# Fitting a minibinder to uracil phosphoribosyltransferase

The target is a bacterial uracil phosphoribosyltransferase, an enzyme that salvages uracil for nucleotide synthesis.

Target sequence: MVPQLHVVDHALLAHRLASLRDAATPSARFRRLLAEIGALLTMEATRGLPTVTARVTTPLTEMDHRMLAAPEPVLVAVLRAGLGLMEGGMQVLPEAPVGHVGLVRDEHTLKPSQYMLRMPPEVKTRGAILFDPMLATGGSAIAAVQRVKEAGAPHLRFVCVVAAPEGVAKLAAAHPDVPIFTAALDEKLDHRGFIVPGLGDAGDRCFGTE

The site combines the target's N-terminal stretch, from Met1 to Asp9, with a helix running from Pro165 to Ala174 and the nearby Ile142 and Leu185. Facing it is a 78-residue minibinder built from strands and loops.

Starting binder sequence: RDYRNVSAALEEPSQDGDIITVTADFYRELPDGNELILLRWILRVTLTPDQVDNPQPANLDWDSAEIEGVDVLVEVRR

This is the structural model for those sequences.
Amino acid sequence: MVPQLHVVDHALLAHRLASLRDAATPSARFRRLLAEIGALLTMEATRGLPTVTARVTTPLTEMDHRMLAAPEPVLVAVLRAGLGLMEGGMQVLPEAPVGHVGLVRDEHTLKPSQYMLRMPPEVKTRGAILFDPMLATGGSAIAAVQRVKEAGAPHLRFVCVVAAPEGVAKLAAAHPDVPIFTAALDEKLDHRGFIVPGLGDAGDRCFGTE
Amino acid sequence: RDYRNVSAALEEPSQDGDIITVTADFYRELPDGNELILLRWILRVTLTPDQVDNPQPANLDWDSAEIEGVDVLVEVRR
């Protein structure tokens, strides 16, 4: 089987995730942890980026060195919670342009509806990495991926912190070309659609709107 | 459950009339290169008449999909 989900197994990621999950973790620390986790996940999500050999002149000599073959992919936050995770992505990919997608639940259909899309034109050549801490039912992720594809992204990766099997299955079915990276695959969704064991509402915890 | 070292992949979708069935396998790679499927999620989506001949996965109604999650402990050859 060709994997579409990658659960990143690293001691430092697991250590930080424990604190992120902890209900007592205050909002400011939650936000810092979210950015740190975003950096670790972005490193893993970019492991396969192509490289070329280039000449580098050090203060002492010239040498051959590996460098990225192409410009860094665009970083896209799914608002609101994706902002904190993408902050870590920007630390790892400091030259990447940034985009945003905002979704709300349509009050009549109960399906995601876009209220904001702001994409750099470079997405059409660089592709994108999408950031959303929670992959729960999959509806928001499917819609966000679709909107970024419609903006012209030729390839995408999806980065989250915790994912439920339902959301993974739905996102992979709708967008089989989009690999999913997460720090944890959690047990299930509860009857309200919350990830269990989870970490609560990432947006509220990140920004103090509980 | 501990889902460390778990991956997921889709089996090839199948279509029977106006129903598309998609199977997502959650698996662990074994030392011998075989795969142990731990969990299988089966999604069934009903197509509208205009979708039947050329379904576009991203346009299907995944929110309304019938879902069956099955705990599976099956070793499969990779």

Every structure and every effect on binding described here is predicted by computation, not measured. Each round makes one or more replacements in the binder and compares the result with the running best.

## The sheet and a neighbouring loop

Q: The binder's Leu43, in strand 4, rests against the target's Ala169 and Lys170. Is Leu43→Thr an upgrade?

A: No, a predicted downgrade, so Leu43 stays. The variant cannot be placed reliably on the target. Threonine is shorter and more polar, and probably covers this part of the helix less well.

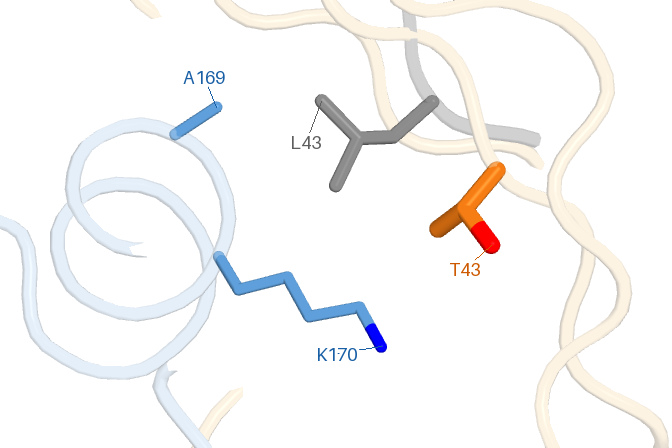
Leu43→Thr, with the old side chain in gray, the new one in orange, and target Ala169 and Lys170 in blue. Each close-up shows one of several predicted models, with close polar atoms joined by dashes; the text follows the consensus of the predictions, so the two can differ.

Q: Glu35, in the same binder strand, lies against the target's Met1. Is binding lower or higher after Glu35→Tyr?

A: Higher, as predicted here, and Tyr35 joins the running best. At this stage the ring only grazes Met1, so the contacts do little to explain the gain.

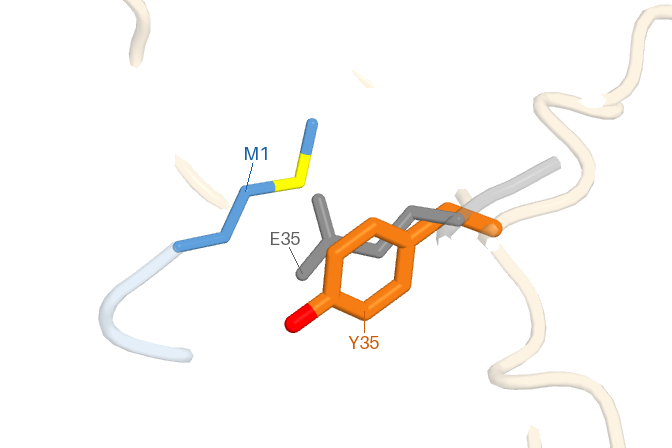
Glu35→Tyr beside target Met1.

Q: The binder's loop residue Asn59 has no consistent partner on the target. With Asn59→Thr, is binding tightened or loosened?

A: Loosened greatly, by the look of the prediction, and no dependable pose emerges. Asparagine adopts backbone shapes that branched threonine resists, so it may be needed for the loop's shape. Asn59 is kept.

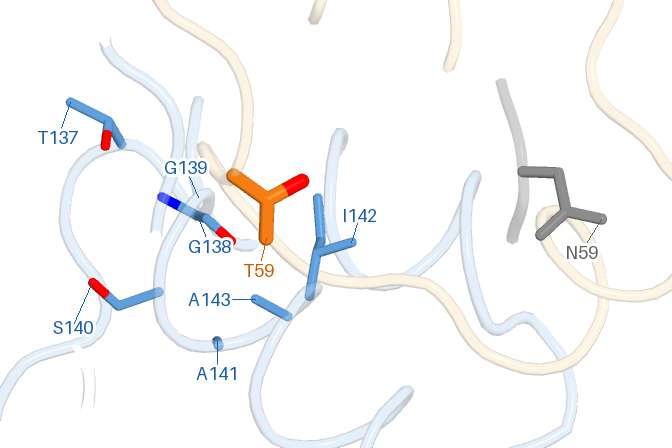
Asn59→Thr laid onto the earlier pose, with target residues Thr137 through Ala143.

Q: The binder's Phe26, in strand 3, nestles among the target's Leu5, Pro165, Val168 and Leu185. Does Phe26→Tyr weaken binding?

A: Yes, predicted binding falls sharply, and Phe26 stays. The variant's placement is uncertain. Tyrosine adds only a hydroxyl, but this nonpolar pocket probably offers it neither room nor a hydrogen-bond partner.

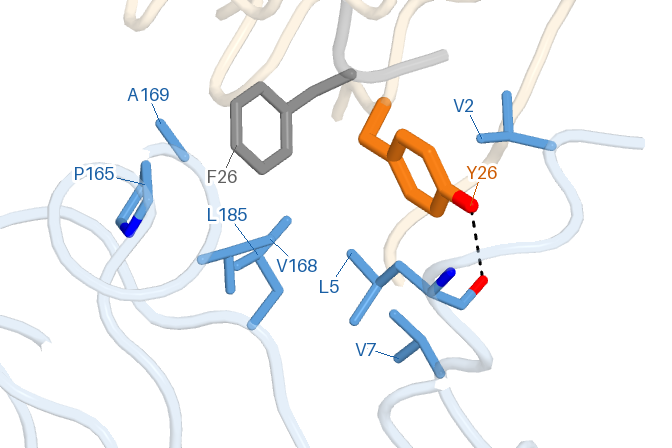
Phe26→Tyr among target residues including Leu5, Pro165, Val168 and Leu185.

Q: The binder's Trp41, in strand 4, covers the target's Pro165 and Glu166. Imagine a version that differs from the running best only by Trp41→Tyr. How would its affinity compare?

A: Its predicted affinity is higher, and Tyr41 is carried forward. Tyrosine keeps both contacts and adds the target's Ala169, although binder Val22 loses touch with target Ala173. The smaller ring may sit more comfortably at the start of the helix.

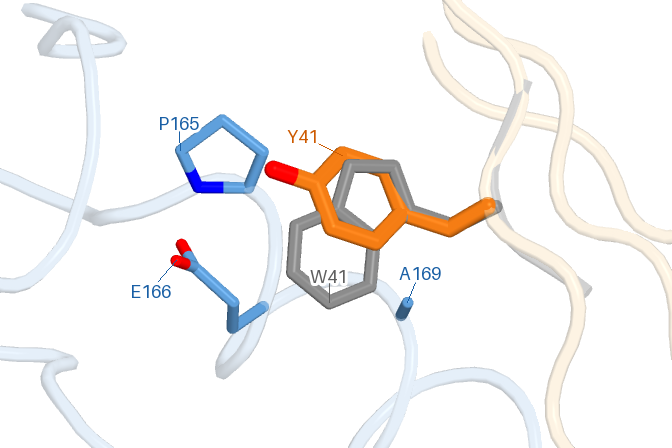
Trp41→Tyr with target Pro165, Glu166 and Ala169.

## The flanking loops and the helix face

Q: The binder's Tyr3, in its N-terminal loop, leans on the target's Leu185 and Asp186, while Ala24 in strand 3 meets target Ala169. Is Tyr3→Val together with Ala24→Glu an upgrade?

A: No, a large predicted downgrade, with no trustworthy pose, and both are dropped. Glutamate may force a charge into a tight nonpolar space, and valine may fall short of the patch tyrosine covers. This round cannot separate the two.

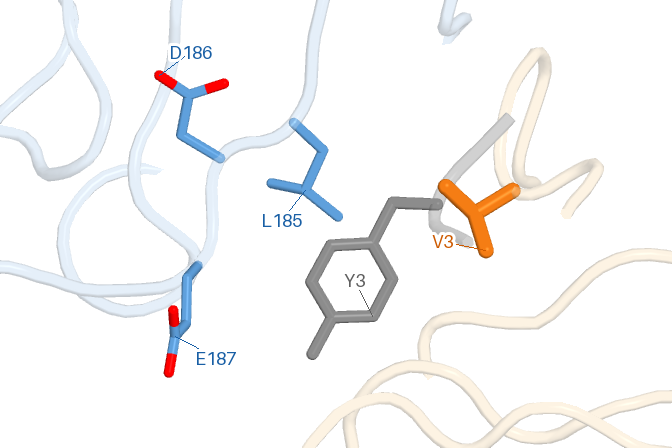
Tyr3→Val laid onto the earlier pose, with target Leu185, Asp186 and Glu187.

Q: The binder's loop residue Ala58 shares a backbone-to-backbone hydrogen bond with the target's Ala174. Is binding lower or higher after Ala58→Leu?

A: Much lower in the prediction, so Ala58 remains. No reliable arrangement is found. Leucine has the same backbone groups, but its bulk may keep the loop from approaching the end of the helix.

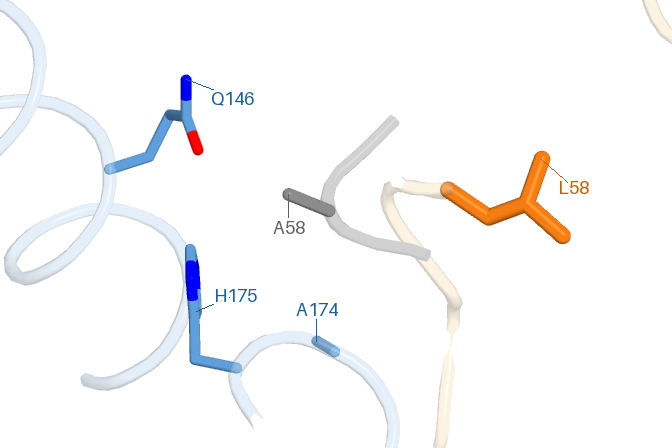
Ala58→Leu laid onto the earlier pose, with target Gln146, Ala174 and His175.

Q: Binder Tyr3 still covers target Leu185 and Asp186, and binder Tyr27, in strand 3, touches target Met1. With Tyr3→Lys and Tyr27→Val, is binding tightened or loosened?

A: Loosened considerably, going by the model, and both tyrosines stay. Neither new residue holds a lasting contact. Binder Val6 gains target Val7, while binder Tyr41 loses target Ala169. Lost aromatic packing is a plausible cause, though either position could be responsible.

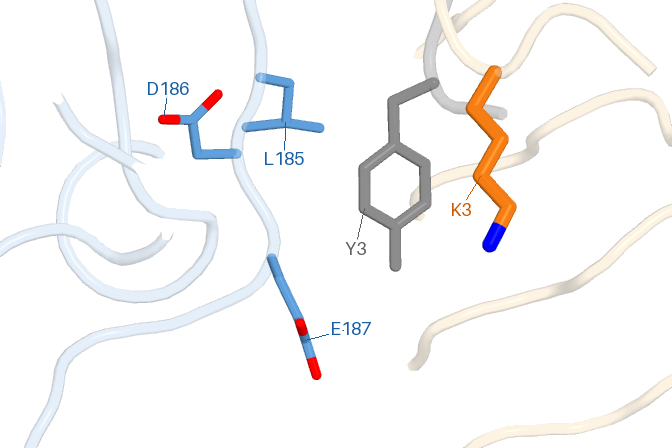
Tyr3→Lys with target Leu185, Asp186 and Glu187.

Q: Along the target helix, Ala169 and Lys170 meet the binder's Leu43, and Ala173 and Ala174 meet the binder's loop residue Trp62. Does Leu43→Gln with Trp62→Tyr weaken binding?

A: Yes, it is predicted to do so severely, and neither is kept. The complex has no well-defined pose. Both replacements put more polar groups against an alanine-rich surface, which may be poorly suited to them.

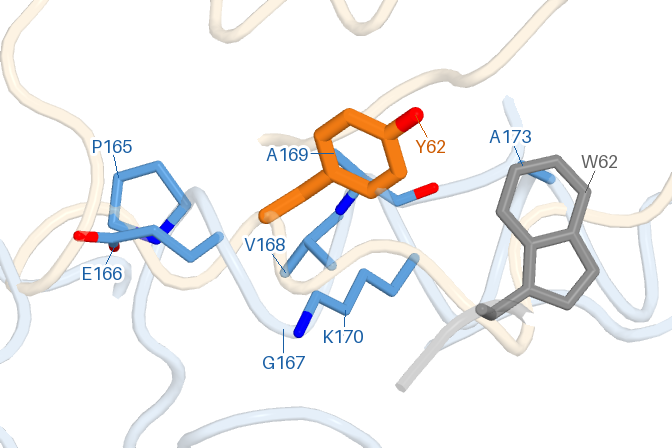
Trp62→Tyr laid onto the earlier pose, with target Pro165 through Lys170 and Ala173.

Q: The binder's loop residue Asp61 forms a salt bridge with the target's Lys111. Imagine the running best with only Asp61→Lys changed. How would its affinity compare?

A: Its computed affinity is far lower, so Asp61 stays. The salt bridge disappears, binder Ala58 and Trp62 both let go of target Ala174, and binder Tyr3 loses target Asp186. Binder Val6 gains a backbone hydrogen bond to target Val7, and Trp62 reaches target Lys170, apparently without compensating. Repulsion between Lys61 and the target's Lys111 may displace the loop.

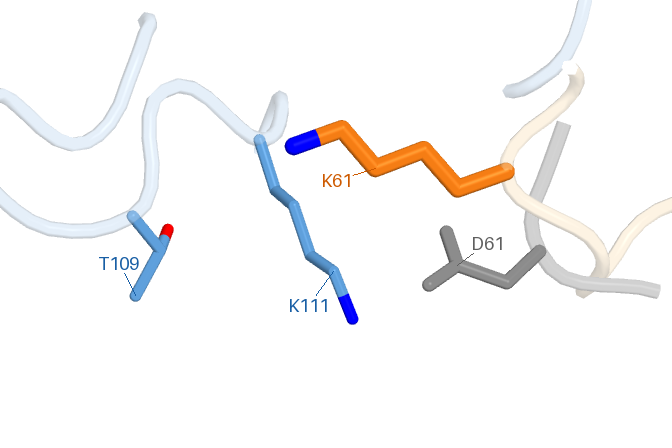
Asp61→Lys with target Thr109 and Lys111.

Q: The binder's loop residue Val6 brushes the target's Leu5, Val7 and Leu185, and binder Leu43 sits on target Ala169 and Lys170. Is Val6→Met with Leu43→Trp an upgrade?

A: No, a steep computed downgrade, and the pair is discarded. Met6 settles against Leu185 and Trp43 keeps leucine's partners, but the binder shifts. Its Ala8 loses a backbone hydrogen bond to target Gln4, its Tyr3 trades target Leu185 and Asp186 for Glu187, and its Leu10 picks up target Pro3 and Val168. Extra bulk at either position may lever the binder out of place.

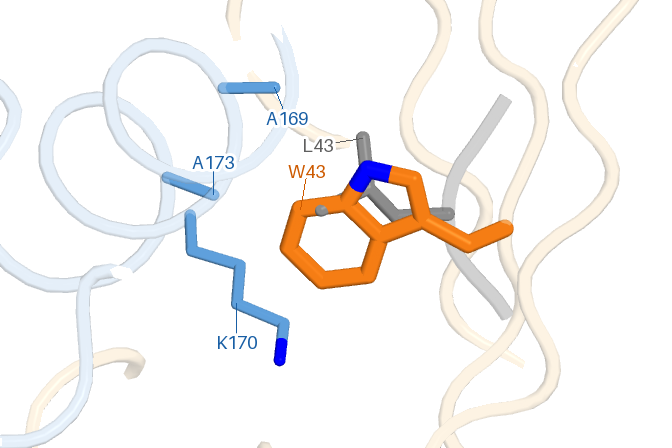
Leu43→Trp with target Ala169, Lys170 and Ala173.

Q: The binder's Trp62 lies across the target's Ala173 and Ala174. Is binding lower or higher after Trp62→Phe alone?

A: Far lower, the prediction says, with no convincing pose, so Trp62 remains. An aromatic ring alone seems insufficient, and tryptophan's broader surface probably matters. Its loss could also account for the earlier result with Tyr62.

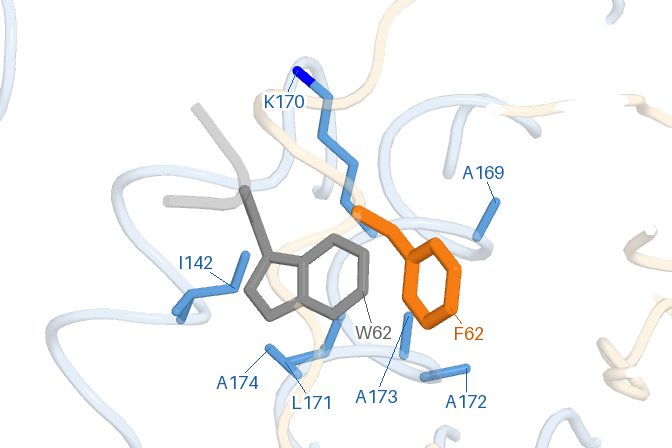
Trp62→Phe laid onto the earlier pose, with target Ile142 and Ala169 through Ala174.

## The rim of the interface

Q: In the binder's loops, Arg4 just reaches the target's Asp9, and Val52 has no regular target contact. With Arg4→Ser and Val52→Ile, is binding tightened or loosened?

A: Tightened, by the look of the model, and both enter the running best. Ser4 only skims target Val7, Ile52 makes no lasting contact, and binder Tyr41 loses target Ala169. The contacts do not explain the gain, and neither replacement can be credited alone.

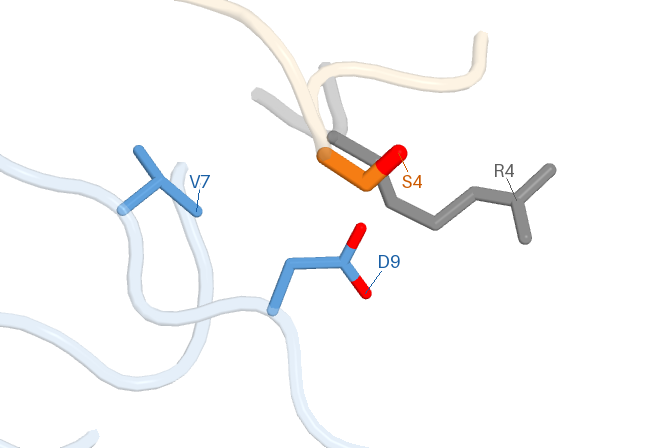
Arg4→Ser with target Val7 and Asp9.

Q: Binder Tyr27 rests on target Met1, while the binder's loop residue Asp63 lightly touches target Lys111, Pro112, Gly139 and Lys170. Does Tyr27→Ile with Asp63→Gln weaken binding?

A: Yes, in the prediction it does, and the running best stands. Gln63 gains a backbone-involving hydrogen bond with Lys170, but Ile27 hardly reaches Met1, and binder Leu10 loses its packing against target Gln4. Removing the ring, or a negative charge near the target's lysines, may outweigh the new bond.

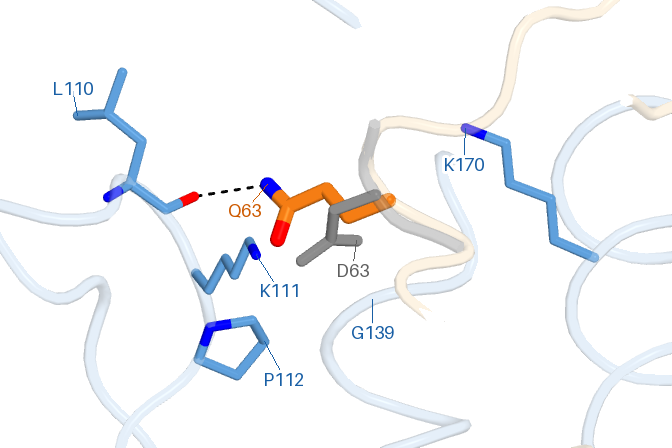
Asp63→Gln with target Leu110, Lys111, Pro112, Gly139 and Lys170.

Q: Binder Val6 now grazes target Val7 and Leu185, and binder Asp63 has the same light contacts as before. Imagine a version differing only by Val6→Leu and Asp63→Ser. How would its affinity compare?

A: Its expected affinity is much lower, and neither is adopted. Leu6 presses against target Leu5 and pairs with its backbone, while Ser63 brushes target Gly139, Ile142 and Lys170. The binder moves: its Phe26 gains target Pro3, Gln4 and Ala172, but its Tyr3 leaves Leu185, and its Ala8 loses both the Gln4 hydrogen bond and the Leu5 packing. As with Met6, a larger side chain may upset the strand pairing, though neither round isolates position 6.

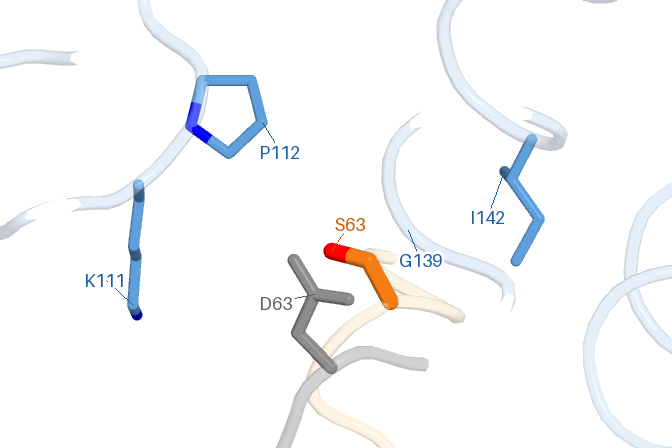
Asp63→Ser with target Lys111, Pro112, Gly139 and Ile142.

Q: Binder Val22, in strand 3, is by now back against target Ala173, and binder Gly69, in strand 5, has no stable target partner. Is Val22→Tyr with Gly69→Ser an upgrade?

A: Yes, a predicted upgrade, and both are carried forward. Tyr22 keeps Ala173, and binder Trp62 gains packing and a backbone-involving hydrogen bond with target Lys170. The larger ring may help seat the Trp62 loop, or serine may steady its strand, but their shares are unknown.

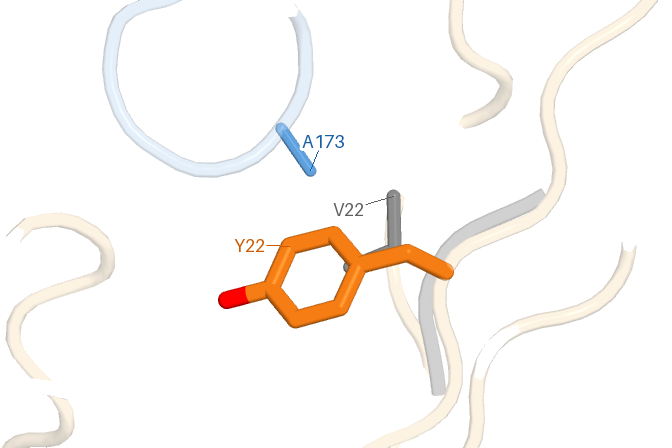
Val22→Tyr beside target Ala173.

Q: The binder's loop residue Asn5 makes glancing contact with the target's Val7 and Asp9. Is binding lower or higher after Asn5→Gly?

A: Neither; predicted binding is essentially the same, and Asn5 stays. Glycine grazes the same residues, suggesting that this side chain contributes little.

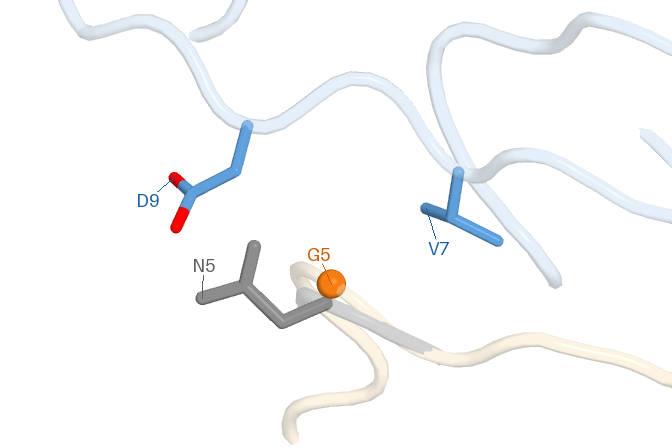
Asn5→Gly with target Val7 and Asp9.

## The whole interface

The best design carries Arg4→Ser, Val22→Tyr, Glu35→Tyr, Trp41→Tyr, Val52→Ile and Gly69→Ser. Its predicted binding is far better than the starting design's, and its interface is modelled with confidence.

Final binder sequence: RDYSNVSAALEEPSQDGDIITYTADFYRELPDGNYLILLRYILRVTLTPDQIDNPQPANLDWDSAEIESVDVLVEVRR

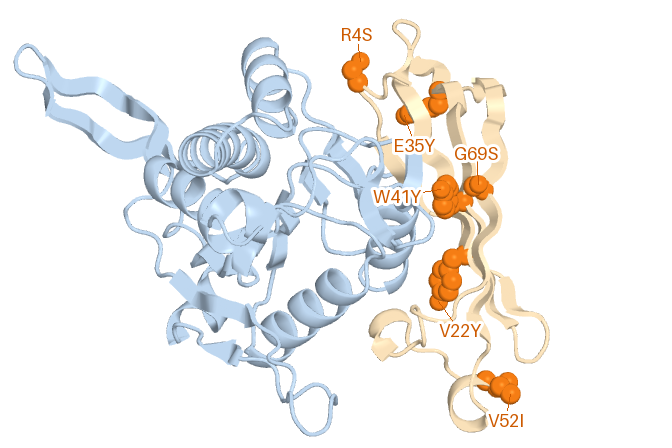
The final complex, with the target in pale blue, the binder in pale orange, and side chains that differ from the start as orange spheres.

The predictions favor a binder held by backbone hydrogen bonds on either side of a closely fitted, mostly nonpolar face. The binder's Ala8 and Leu10 bond to target Gln4, and its small Ala58 bonds to target Ala174. Between them, binder Phe26 fills the pocket around target Leu5 and Val168, while the target helix takes tyrosine at binder position 41, a medium-sized leucine at 43 and a full tryptophan at 62.

At the rim, the favored design places tyrosines at positions 3, 22, 27 and 35 against the target's Leu185, Ala173 and Met1. It also keeps the binder's Asn59 and acidic Asp61, although the salt bridge to target Lys111 is not among the final model's steady contacts.

The predictions argue against a hydroxyl on the ring at binder position 26, threonine at 43 or 59, bulk at 58, a positive charge at 61 and a smaller ring at 62. Less certainly, because these replacements come in pairs, they disfavor enlarging Val6, charging Ala24, or giving up Tyr3, Tyr27 or Asp63.